# Annotating a Minibinder Against a MaoC-like Domain: Strand, Helix and a Mixed Surface

The target is a MaoC-like domain-containing protein, from a family known for the hot-dog fold. The binder is a minibinder of 63 residues.

Target sequence: MTQHSVLFQTEQIAAYARASGDMNPIHLDEKFARSVGLPGVIAHGMLQMSIAAVVAGKAAGGPQRLRRFACRFAGMVEPGDTVTFSAEPTEPGRLQVRAVNQHGDVILTKAYAEFEPGLPPLDDDDAA

Starting design: GYYGETVDVIIPKESKKAFEAPAIWKLGYNYEEYEKLKNDPEFKKKAEKFLKDLDKILKELGL

Backbone model:
Amino acid sequence: MTQHSVLFQTEQIAAYARASGDMNPIHLDEKFARSVGLPGVIAHGMLQMSIAAVVAGKAAGGPQRLRRFACRFAGMVEPGDTVTFSAEPTEPGRLQVRAVNQHGDVILTKAYAEFEPGLPPLDDDDAA
Amino acid sequence: GYYGETVDVIIPKESKKAFEAPAIWKLGYNYEEYEKLKNDPEFKKKAEKFLKDLDKILKELGL
């Protein structure tokens, strides 16, 4: 099992908003997020997916081996939350992916990746 | 992505980093659009900048 715990902070959520162009105020404006029924600002699902994909790539033996990633964004992630992302082989070329916060809340459901286990090691540009 | 959304991303063989999927996520659902854009200089410039910025964010998160 490959896993990594991530502390989500307001700074990284805001940086992701700028980098991705997804400036929806539910990720940036605490008062706005609460006004629409959220507990506060929340992390982008796509940031969570990016993290999960890195963990899955390590579990696959290299990111170049990944061919598919699927998940559902089931739980909200707030600044101050620690989420543990994990990937575990279930059958040849397939990984179960999980994300659970510090309270045991499930963040991603129906999460899995597929990969090609027979691919050669990364070339020199990707091995760095 | 919003709470409750589902993603299902096909990762092209030319992708060399796992987090490239966010940059090509919508294009992964529409293979024909990705094939048309992958060599477009403006698309490539925007995607490369996003991937560079994303890599910095992920490293700050310990990845």

The site poses a mixed chemical problem. One target strand, running through Arg67, Phe69, Cys71 and Phe73, offers backbone groups that want hydrogen-bonding partners, and its Arg68 carries positive charge. Beside it, two helices present greasy residues (Met46, Met49, Ile51, Val54), small ones (Ala15, Ala19, Ser20, Ser50) and the polar side chains of Gln12 and Tyr16. The starting binder laid its first strand along the target strand and set its first and third helices against the target's helices.

Structures and verdicts alike are computed: each call on binding rests on a score predicted from a modelled interface, not on an experiment. A mutant's replacements were kept only if it was predicted to beat the working design; otherwise the next mutant began from the same working design.

## K13R

Lys13 sat in the loop after the binder's first strand, where its chain lay against the target's Arg67. The replacement kept the positive charge but changed the head group to the broader one of arginine.

The mutant was predicted to be neutral, so Lys13 stayed. Arg13 still lay against Arg67, a residue of like charge, and formed a salt bridge with the target's Glu116. The new attraction and the repulsion may roughly have offset each other.

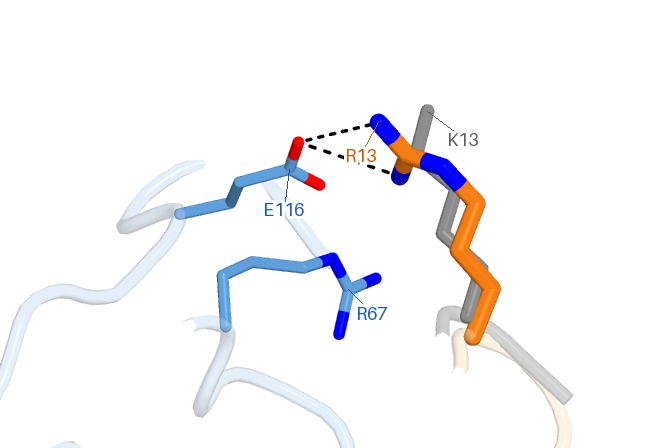
Close-up of K13R, with the old side chain in gray, the new one in orange and the target's Arg67 and Glu116 in blue. Here and below, any dashes link polar atoms that lie close in one sampled model; a bond that most other predictions lack is treated as absent in the text.

## W25R/K26Q/L61M

Three replacements came together. On the first helix, Trp25 rested on the target's Met46, while its neighbor Lys26 had no steady target contact. Near the end of the third helix, Leu61 touched the target's Val6, Gln12 and Ile51.

This mutant was predicted to be strongly beneficial, and all three replacements entered the working design. Arg25 kept the contact with Met46. Gln26 formed a hydrogen bond with Tyr16 and also touched Ser20 and Met46. Met61 kept its predecessor's contacts and added Phe8. A neutral polar side chain beside Tyr16 and a longer greasy one near Phe8 both look suitable, but the three replacements were never separated, so none can take the credit.

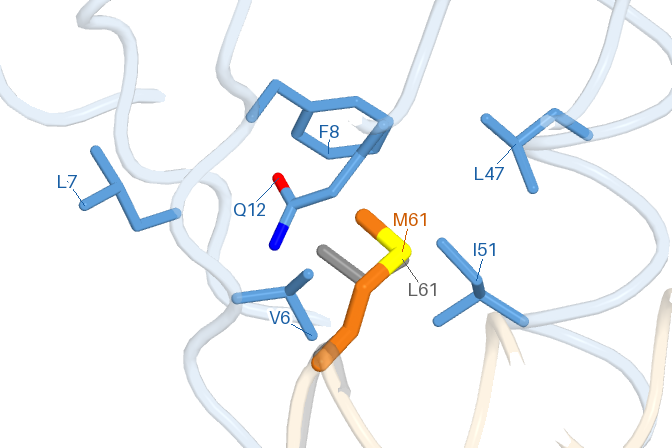
Close-up of L61M with the target's Val6, Leu7, Phe8, Gln12, Leu47 and Ile51.

## E5Q/F19I/L58V

Glu5 lay on the first strand, where its backbone paired with that of the target's Phe73. Phe19, at the start of the first helix, touched Ser50 and Val54. Leu58, on the third helix, covered Ile51. The replacements removed a charge at 5 and trimmed greasy side chains at 19 and 58.

The combination was predicted to destabilize the complex severely, and the working design was unchanged. Gln5 kept the backbone pairing. Ile19 and Val58, however, made only marginal contact with the target, and Leu58's hold on Ile51 was gone. Lost greasy surface at 19 and 58 is a plausible cause, though the model cannot apportion it.

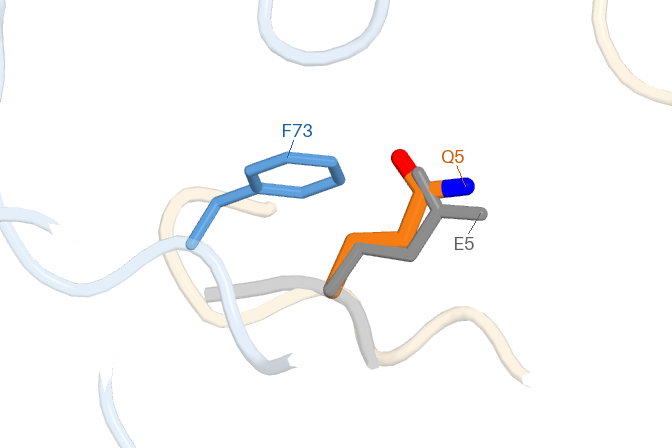
Close-up of E5Q beside the target's Phe73.

## Y3F/E5Q/Q26E

Tyr3, in the loop before the first strand, lay over the target's Ala74, Gly75 and Met76, and its side chain hydrogen-bonded to the backbone of Ala74. Glu5 offered its backbone to Phe73, as before. Gln26 held its hydrogen bond to Tyr16. Phe3 would lack the tyrosine's hydroxyl, Gln5 would lose a charge, and Glu26 would gain one.

The model called this mutant deleterious. Phe3 covered the same three residues without the hydrogen bond, and Gln5 preserved the backbone pairing. Glu26 still bonded to Tyr16 but now sat near the target's Asp22, which is also negative. The missing hydroxyl and the new repulsion could each have contributed.

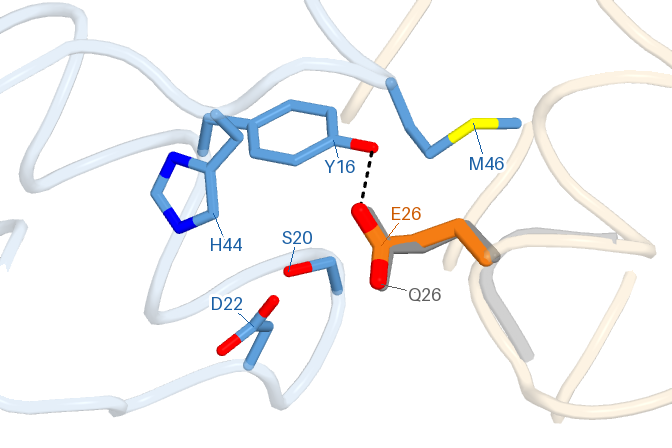
Close-up of Q26E with the target's Tyr16, Ser20, Asp22, His44 and Met46.

## L63V

Leu63, the binder's last residue, touched the target's His4, Ile51 and Val54. Valine is also greasy, but shorter.

The prediction was neutral, and Leu63 remained. Val63 kept Ile51 and Val54 and exchanged His4 for Val6. Either greasy side chain seems to serve at this chain end.

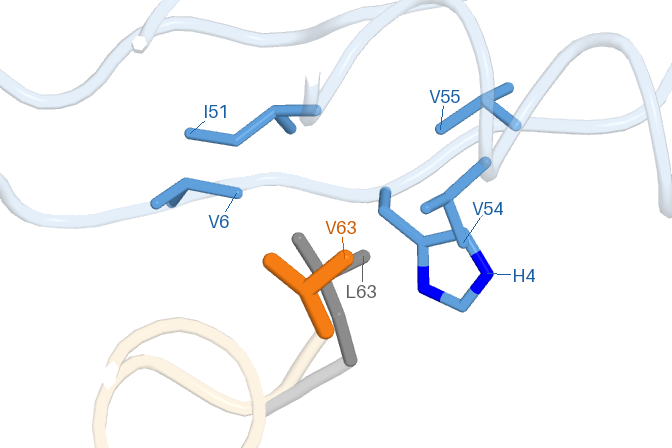
Close-up of L63V with the target's His4, Val6, Ile51, Val54 and Val55.

## E5Q/F19W/L58F

Positions 5, 19 and 58 were altered again, this time with larger aromatic side chains at the two helix positions. In the working design Phe19 still touched Ser50 and Val54, Leu58 still covered Ile51, and Glu5 paired through its backbone with Phe73.

Again the mutant was predicted to be strongly deleterious. The local contacts do not show why: Trp19 held both of its neighbors, Phe58 added Leu47 and Ser50 to Ile51, and Gln5 kept its pairing. Elsewhere, Tyr3 lost its hydrogen bond to Ala74 and Val9 its contact with Phe69. Extra bulk may have disturbed the fit at a distance, and more contact at one position did not mean a better predicted complex.

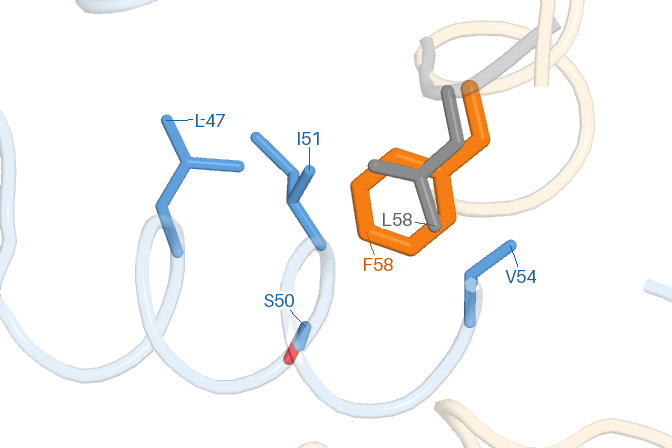
Close-up of L58F with the target's Leu47, Ser50, Ile51 and Val54.

## D53E

Asp53, on the third helix, rested against the target's small Ala19. Glutamate keeps the negative charge and is one carbon longer.

This single replacement was predicted to be beneficial, and Glu53 joined the working design. It kept the contact with Ala19, and the backbone of the binder's Gly62 gained a hydrogen bond to His4. The longer side chain may cover Ala19 better, though the contacts at position 53 itself hardly changed.

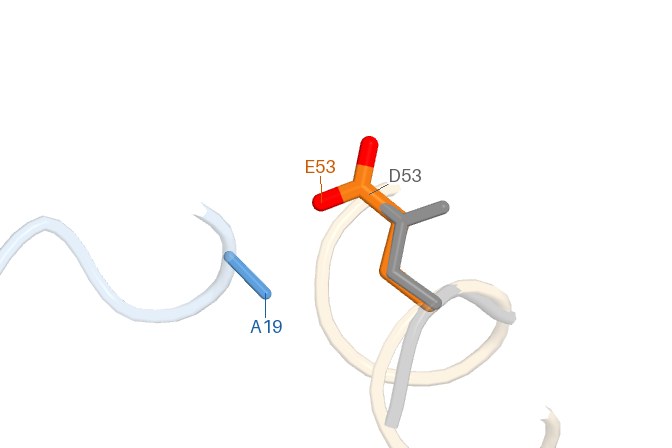
Close-up of D53E beside the target's Ala19.

## Q26K

Gln26 joined the target's Tyr16 by a hydrogen bond and also touched Ser20 and Met46. Lysine would bring a positive charge within range of Asp22.

Tested alone, the replacement was predicted to be deleterious. Lys26 did form a salt bridge with Asp22 and kept touching Tyr16, Ser20 and Met46, but it lost the hydrogen bond to Tyr16. In the model, the new charge pair apparently did not repay that loss.

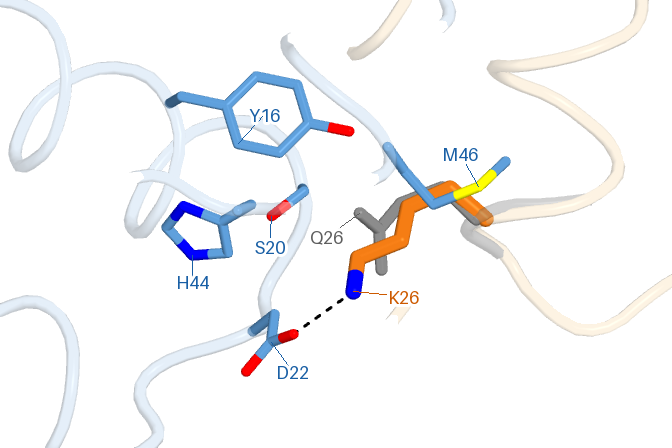
Close-up of Q26K with the target's Tyr16, Ser20, Asp22, His44 and Met46.

## Y3F/K17Y/E42K

Tyr3 covered Ala74, Gly75 and Met76, although its earlier hydrogen bond was no longer present in the current model. Lys17, in a loop, made marginal contact with the target's Pro63 and Asp125, and Glu42, on the third helix, had no steady target contact.

The mutant was predicted to destabilize the complex. Phe3 lost Ala74, Tyr17 was left with only a glancing contact with Pro63, and Lys42 still met nothing. The binder's Phe19 also lost Val54. Reduced greasy contact may be part of the answer, but the three replacements cannot be told apart.

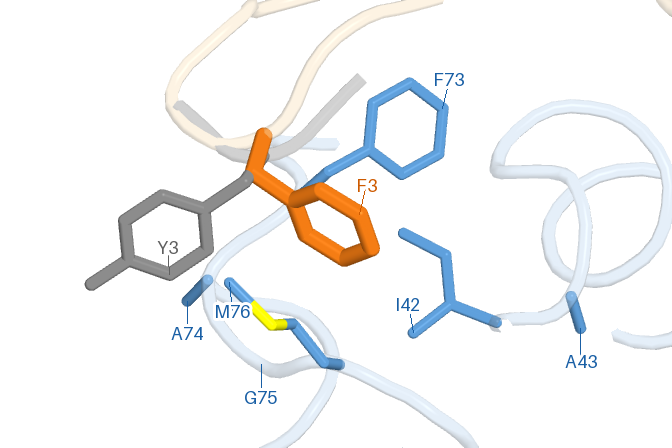
Close-up of Y3F with the target's Ile42, Ala43, Phe73, Ala74, Gly75 and Met76.

## A18P/P22V/F50A

Ala18, just before the first helix, touched the target's Ala53 and Val54. Pro22, on that helix, met Met49 and Ser50. Phe50, on the third helix, spread over Tyr16, Ala19 and Ser20. The last replacement cut a large aromatic ring down to a methyl group.

A strongly deleterious prediction followed. Pro18 exchanged Val54 for Pro63 and Leu66, and Val22 kept its contacts and added Met46. Ala50, by contrast, retained only a faint touch on Ala19. Loss of the aromatic surface at 50 is the most visible change, but it was not tested alone.

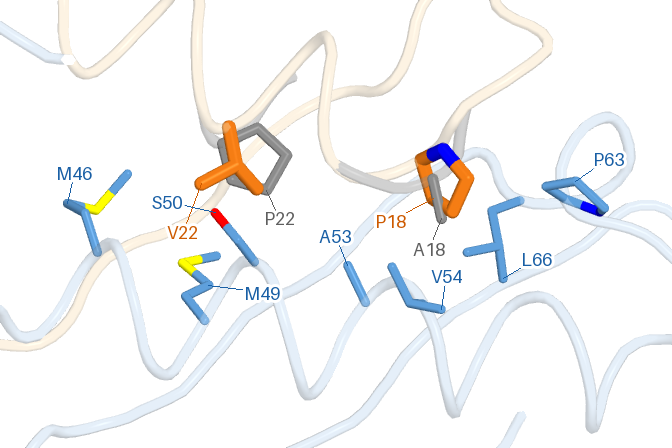
Close-up of A18P and P22V with the target's Met46, Met49, Ser50, Ala53, Val54, Pro63 and Leu66.

## T6Q/A18K/M61Y

Thr6, on the first strand, grazed the target's Cys71 and Arg72. Ala18 touched Ala53 and Val54, and Met61 reached Val6, Phe8, Gln12 and Ile51.

The complex was predicted to be much less stable. Gln6 gained a hydrogen bond to the backbone of Cys71, yet Val7 and Val9 both lost Met49. Lys18 left Ala53 and Val54 for Pro63, and Tyr61 lost Phe8. A charged side chain at 18 and a rigid ring at 61 may both suit these greasy surroundings poorly; their shares are unknown.

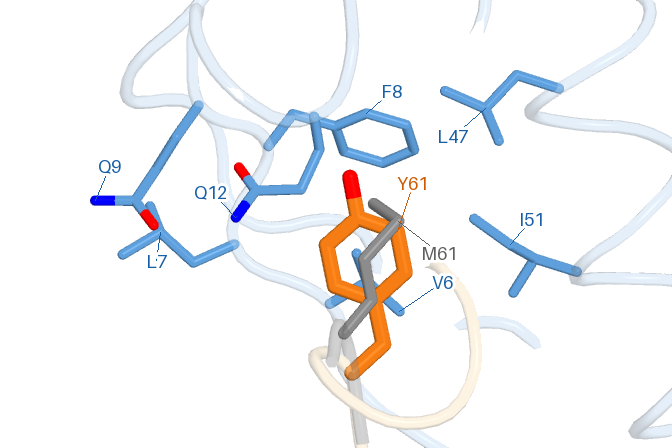
Close-up of M61Y with the target's Val6, Leu7, Phe8, Gln9, Gln12, Leu47 and Ile51.

## E53I

Glu53 sat against Ala19. Isoleucine would remove the charge but keep a fairly large side chain.

The predicted effect was neutral, and Glu53 was retained. Ile53 touched Ala19 just as glutamate had, which suggests that a negative charge is not essential here.

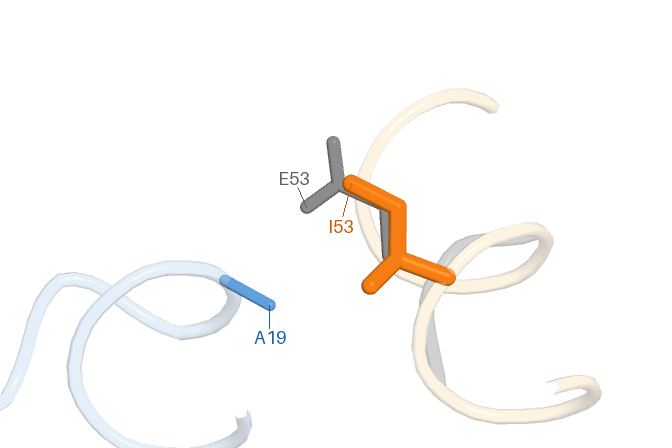
Close-up of E53I beside the target's Ala19.

## Y29K/E53D/M61L

Tyr29, in a loop, had no steady target contact. Glu53 rested on Ala19, and Met61 touched Val6, Phe8, Gln12 and Ile51. Two of the replacements restored residues of the starting design, Asp53 and Leu61.

The mutant was predicted to be strongly deleterious. Lys29 still met nothing and Asp53 kept Ala19, but Leu61 lost Phe8 and Ile51. The shorter reach of leucine may have mattered, although the starting design's Leu61 did touch Ile51, so the setting counts too.

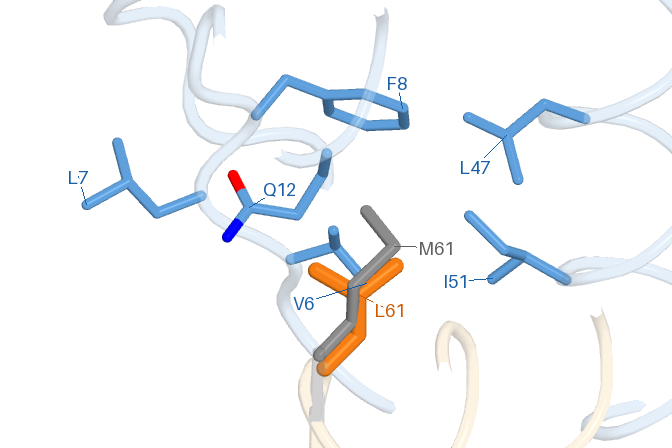
Close-up of M61L with the target's Val6, Leu7, Phe8, Gln12, Leu47 and Ile51.

## Y3W/E53S/I57L

Tyr3 covered Ala74, Gly75 and Met76; Glu53 rested on Ala19; and Ile57, on the third helix, touched Ala15 and Tyr16.

Taken together, the replacements were predicted to destabilize the complex strongly. Trp3 lost Ala74, and the small Ser53 scarcely reached Ala19. Leu57 kept its neighbors and added Gln12. Gly62 lost its backbone hydrogen bond to His4. Poorer coverage at 3 and 53 is a reasonable suspicion, not an isolated cause.

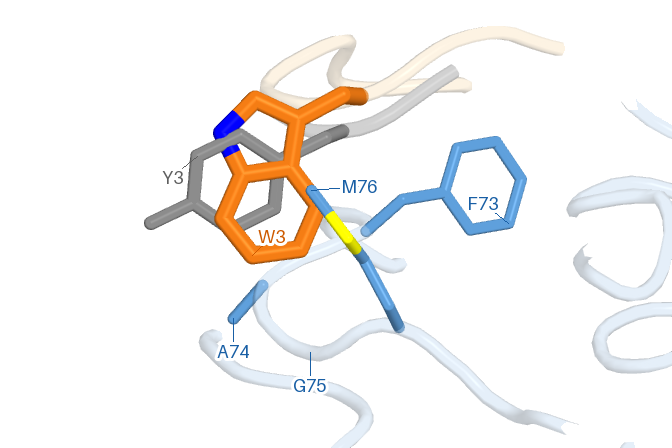
Close-up of Y3W with the target's Phe73, Ala74, Gly75 and Met76.

## G1V

Gly1, at the start of the chain, brushed the target's Gly45. Valine would add a greasy side chain where there had been none.

The outcome was predicted to be neutral, and Gly1 stayed. Val1 touched Met46 and Phe73, but these additions brought no predicted advantage at the chain end.

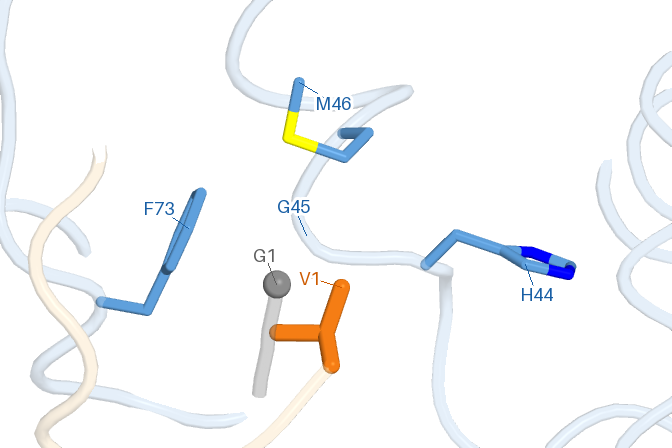
Close-up of G1V with the target's His44, Gly45, Met46 and Phe73.

## I11M

Ile11, at the end of the first strand, lay against Leu66, Arg67 and Arg68, while its backbone paired with Arg67. Methionine is greasy too, but unbranched and more flexible.

This replacement, made alone, was predicted to be deleterious. Met11 kept the backbone pairing but lost Arg68, and nearby Lys13 lost Arg67. The compact, branched side chain seems to fit better here.

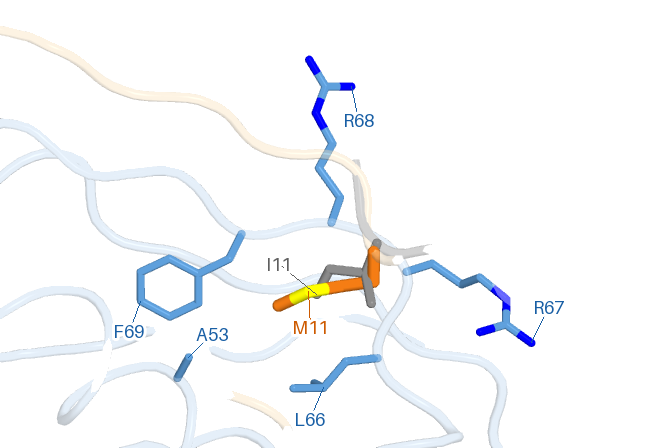
Close-up of I11M with the target's Ala53, Leu66, Arg67, Arg68 and Phe69.

## D8V/V9A/I57L

Asp8 made a salt bridge with the target's Arg68 and touched Ala70. Val9 met Met49 and Phe69 and paired through its backbone with Phe69. Ile57 touched Ala15 and Tyr16.

The prediction was strongly deleterious. Val8 touched Arg68 but could not form the salt bridge, and Ala9 kept only its backbone bond. Leu57 again added Gln12. The lost charge pair and lost greasy surface both fit the result, with the shares unresolved.

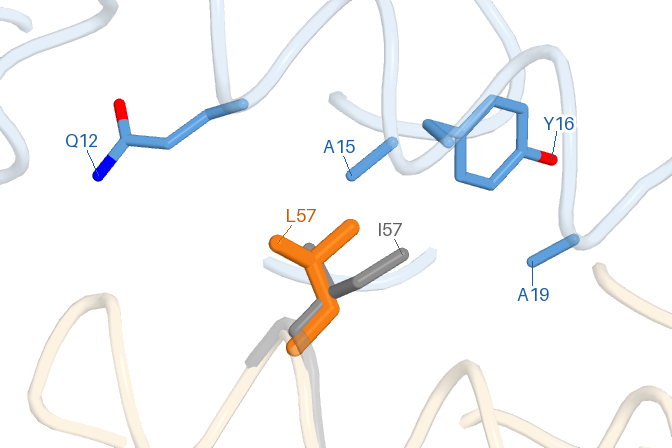
Close-up of I57L with the target's Gln12, Ala15, Tyr16 and Ala19.

## Q26R

Gln26 still bonded to Tyr16 and touched Ser20 and Met46. Arginine is longer and positively charged.

On its own, it was predicted to be strongly deleterious. Arg26 touched only Asp22, giving up Tyr16, Ser20 and Met46. As with lysine, approaching the acidic residue cost the hydrogen bond to Tyr16.

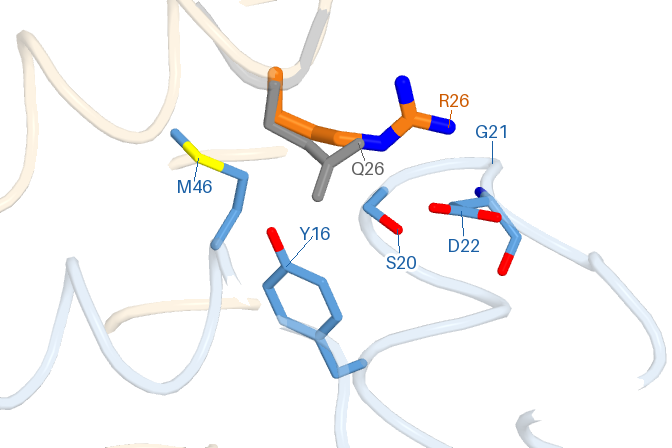
Close-up of Q26R with the target's Tyr16, Ser20, Gly21, Asp22 and Met46.

## L27F

Leu27, on the first helix, only grazed Ser20. Phenylalanine is bulkier and aromatic.

Even so, this lone replacement was predicted to be strongly destabilizing. Phe27 grazed Ser20 just as leucine had, so its direct contacts explain nothing. Val9 lost Phe69 and Gly62 lost His4, which hints at a shift elsewhere.

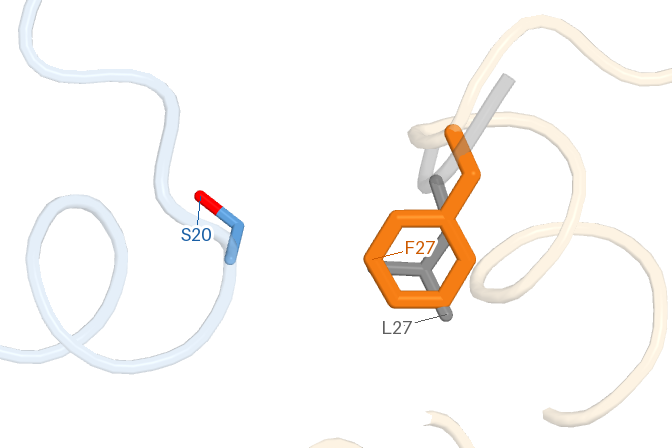
Close-up of L27F beside the target's Ser20.

## The final design

The best design overall was the working design that had stood since D53E. It carries W25R, K26Q, D53E and L61M, and is predicted to be far better than the start.

Final design: GYYGETVDVIIPKESKKAFEAPAIRQLGYNYEEYEKLKNDPEFKKKAEKFLKELDKILKEMGL

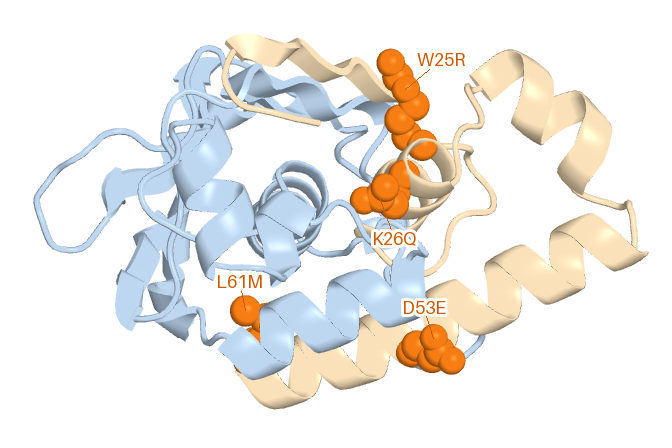
The whole final complex, with the target in pale blue, the binder in pale orange and the side chains that differ from the start as orange spheres.

## What this target wants from a binder

The predictions favor a first strand that pairs with the target's backbone from Arg67 to Phe73. Ile11 is the best-supported side chain there, since methionine alone did worse. Val7 and Val9 supply greasy contact, and Asp8 answers Arg68; the case for 8 and 9 rests on a combined mutant.

On the first helix, position 26 favors a neutral polar side chain that can bond to Tyr16. Lysine and arginine each failed alone in the predictions, and glutamate did so in company. Leucine is favored over phenylalanine at 27, for reasons the contacts do not reveal.

On the third helix, position 53 favors a side chain with some reach over Ala19: glutamate was better than aspartate, and isoleucine was equivalent. Leu58 and Met61 make greasy contacts, and Phe50 adds aromatic cover. Changes at these three, as at Tyr3, Phe19 and Ile57, coincided with worse predictions only in combinations, so keeping them is cautious advice. Residues 1, 13 and 63 tolerated the conservative or small changes tried.

The main things to avoid are charge at 26, added bulk at 27, and the assumption that a new contact or salt bridge must improve the predicted complex.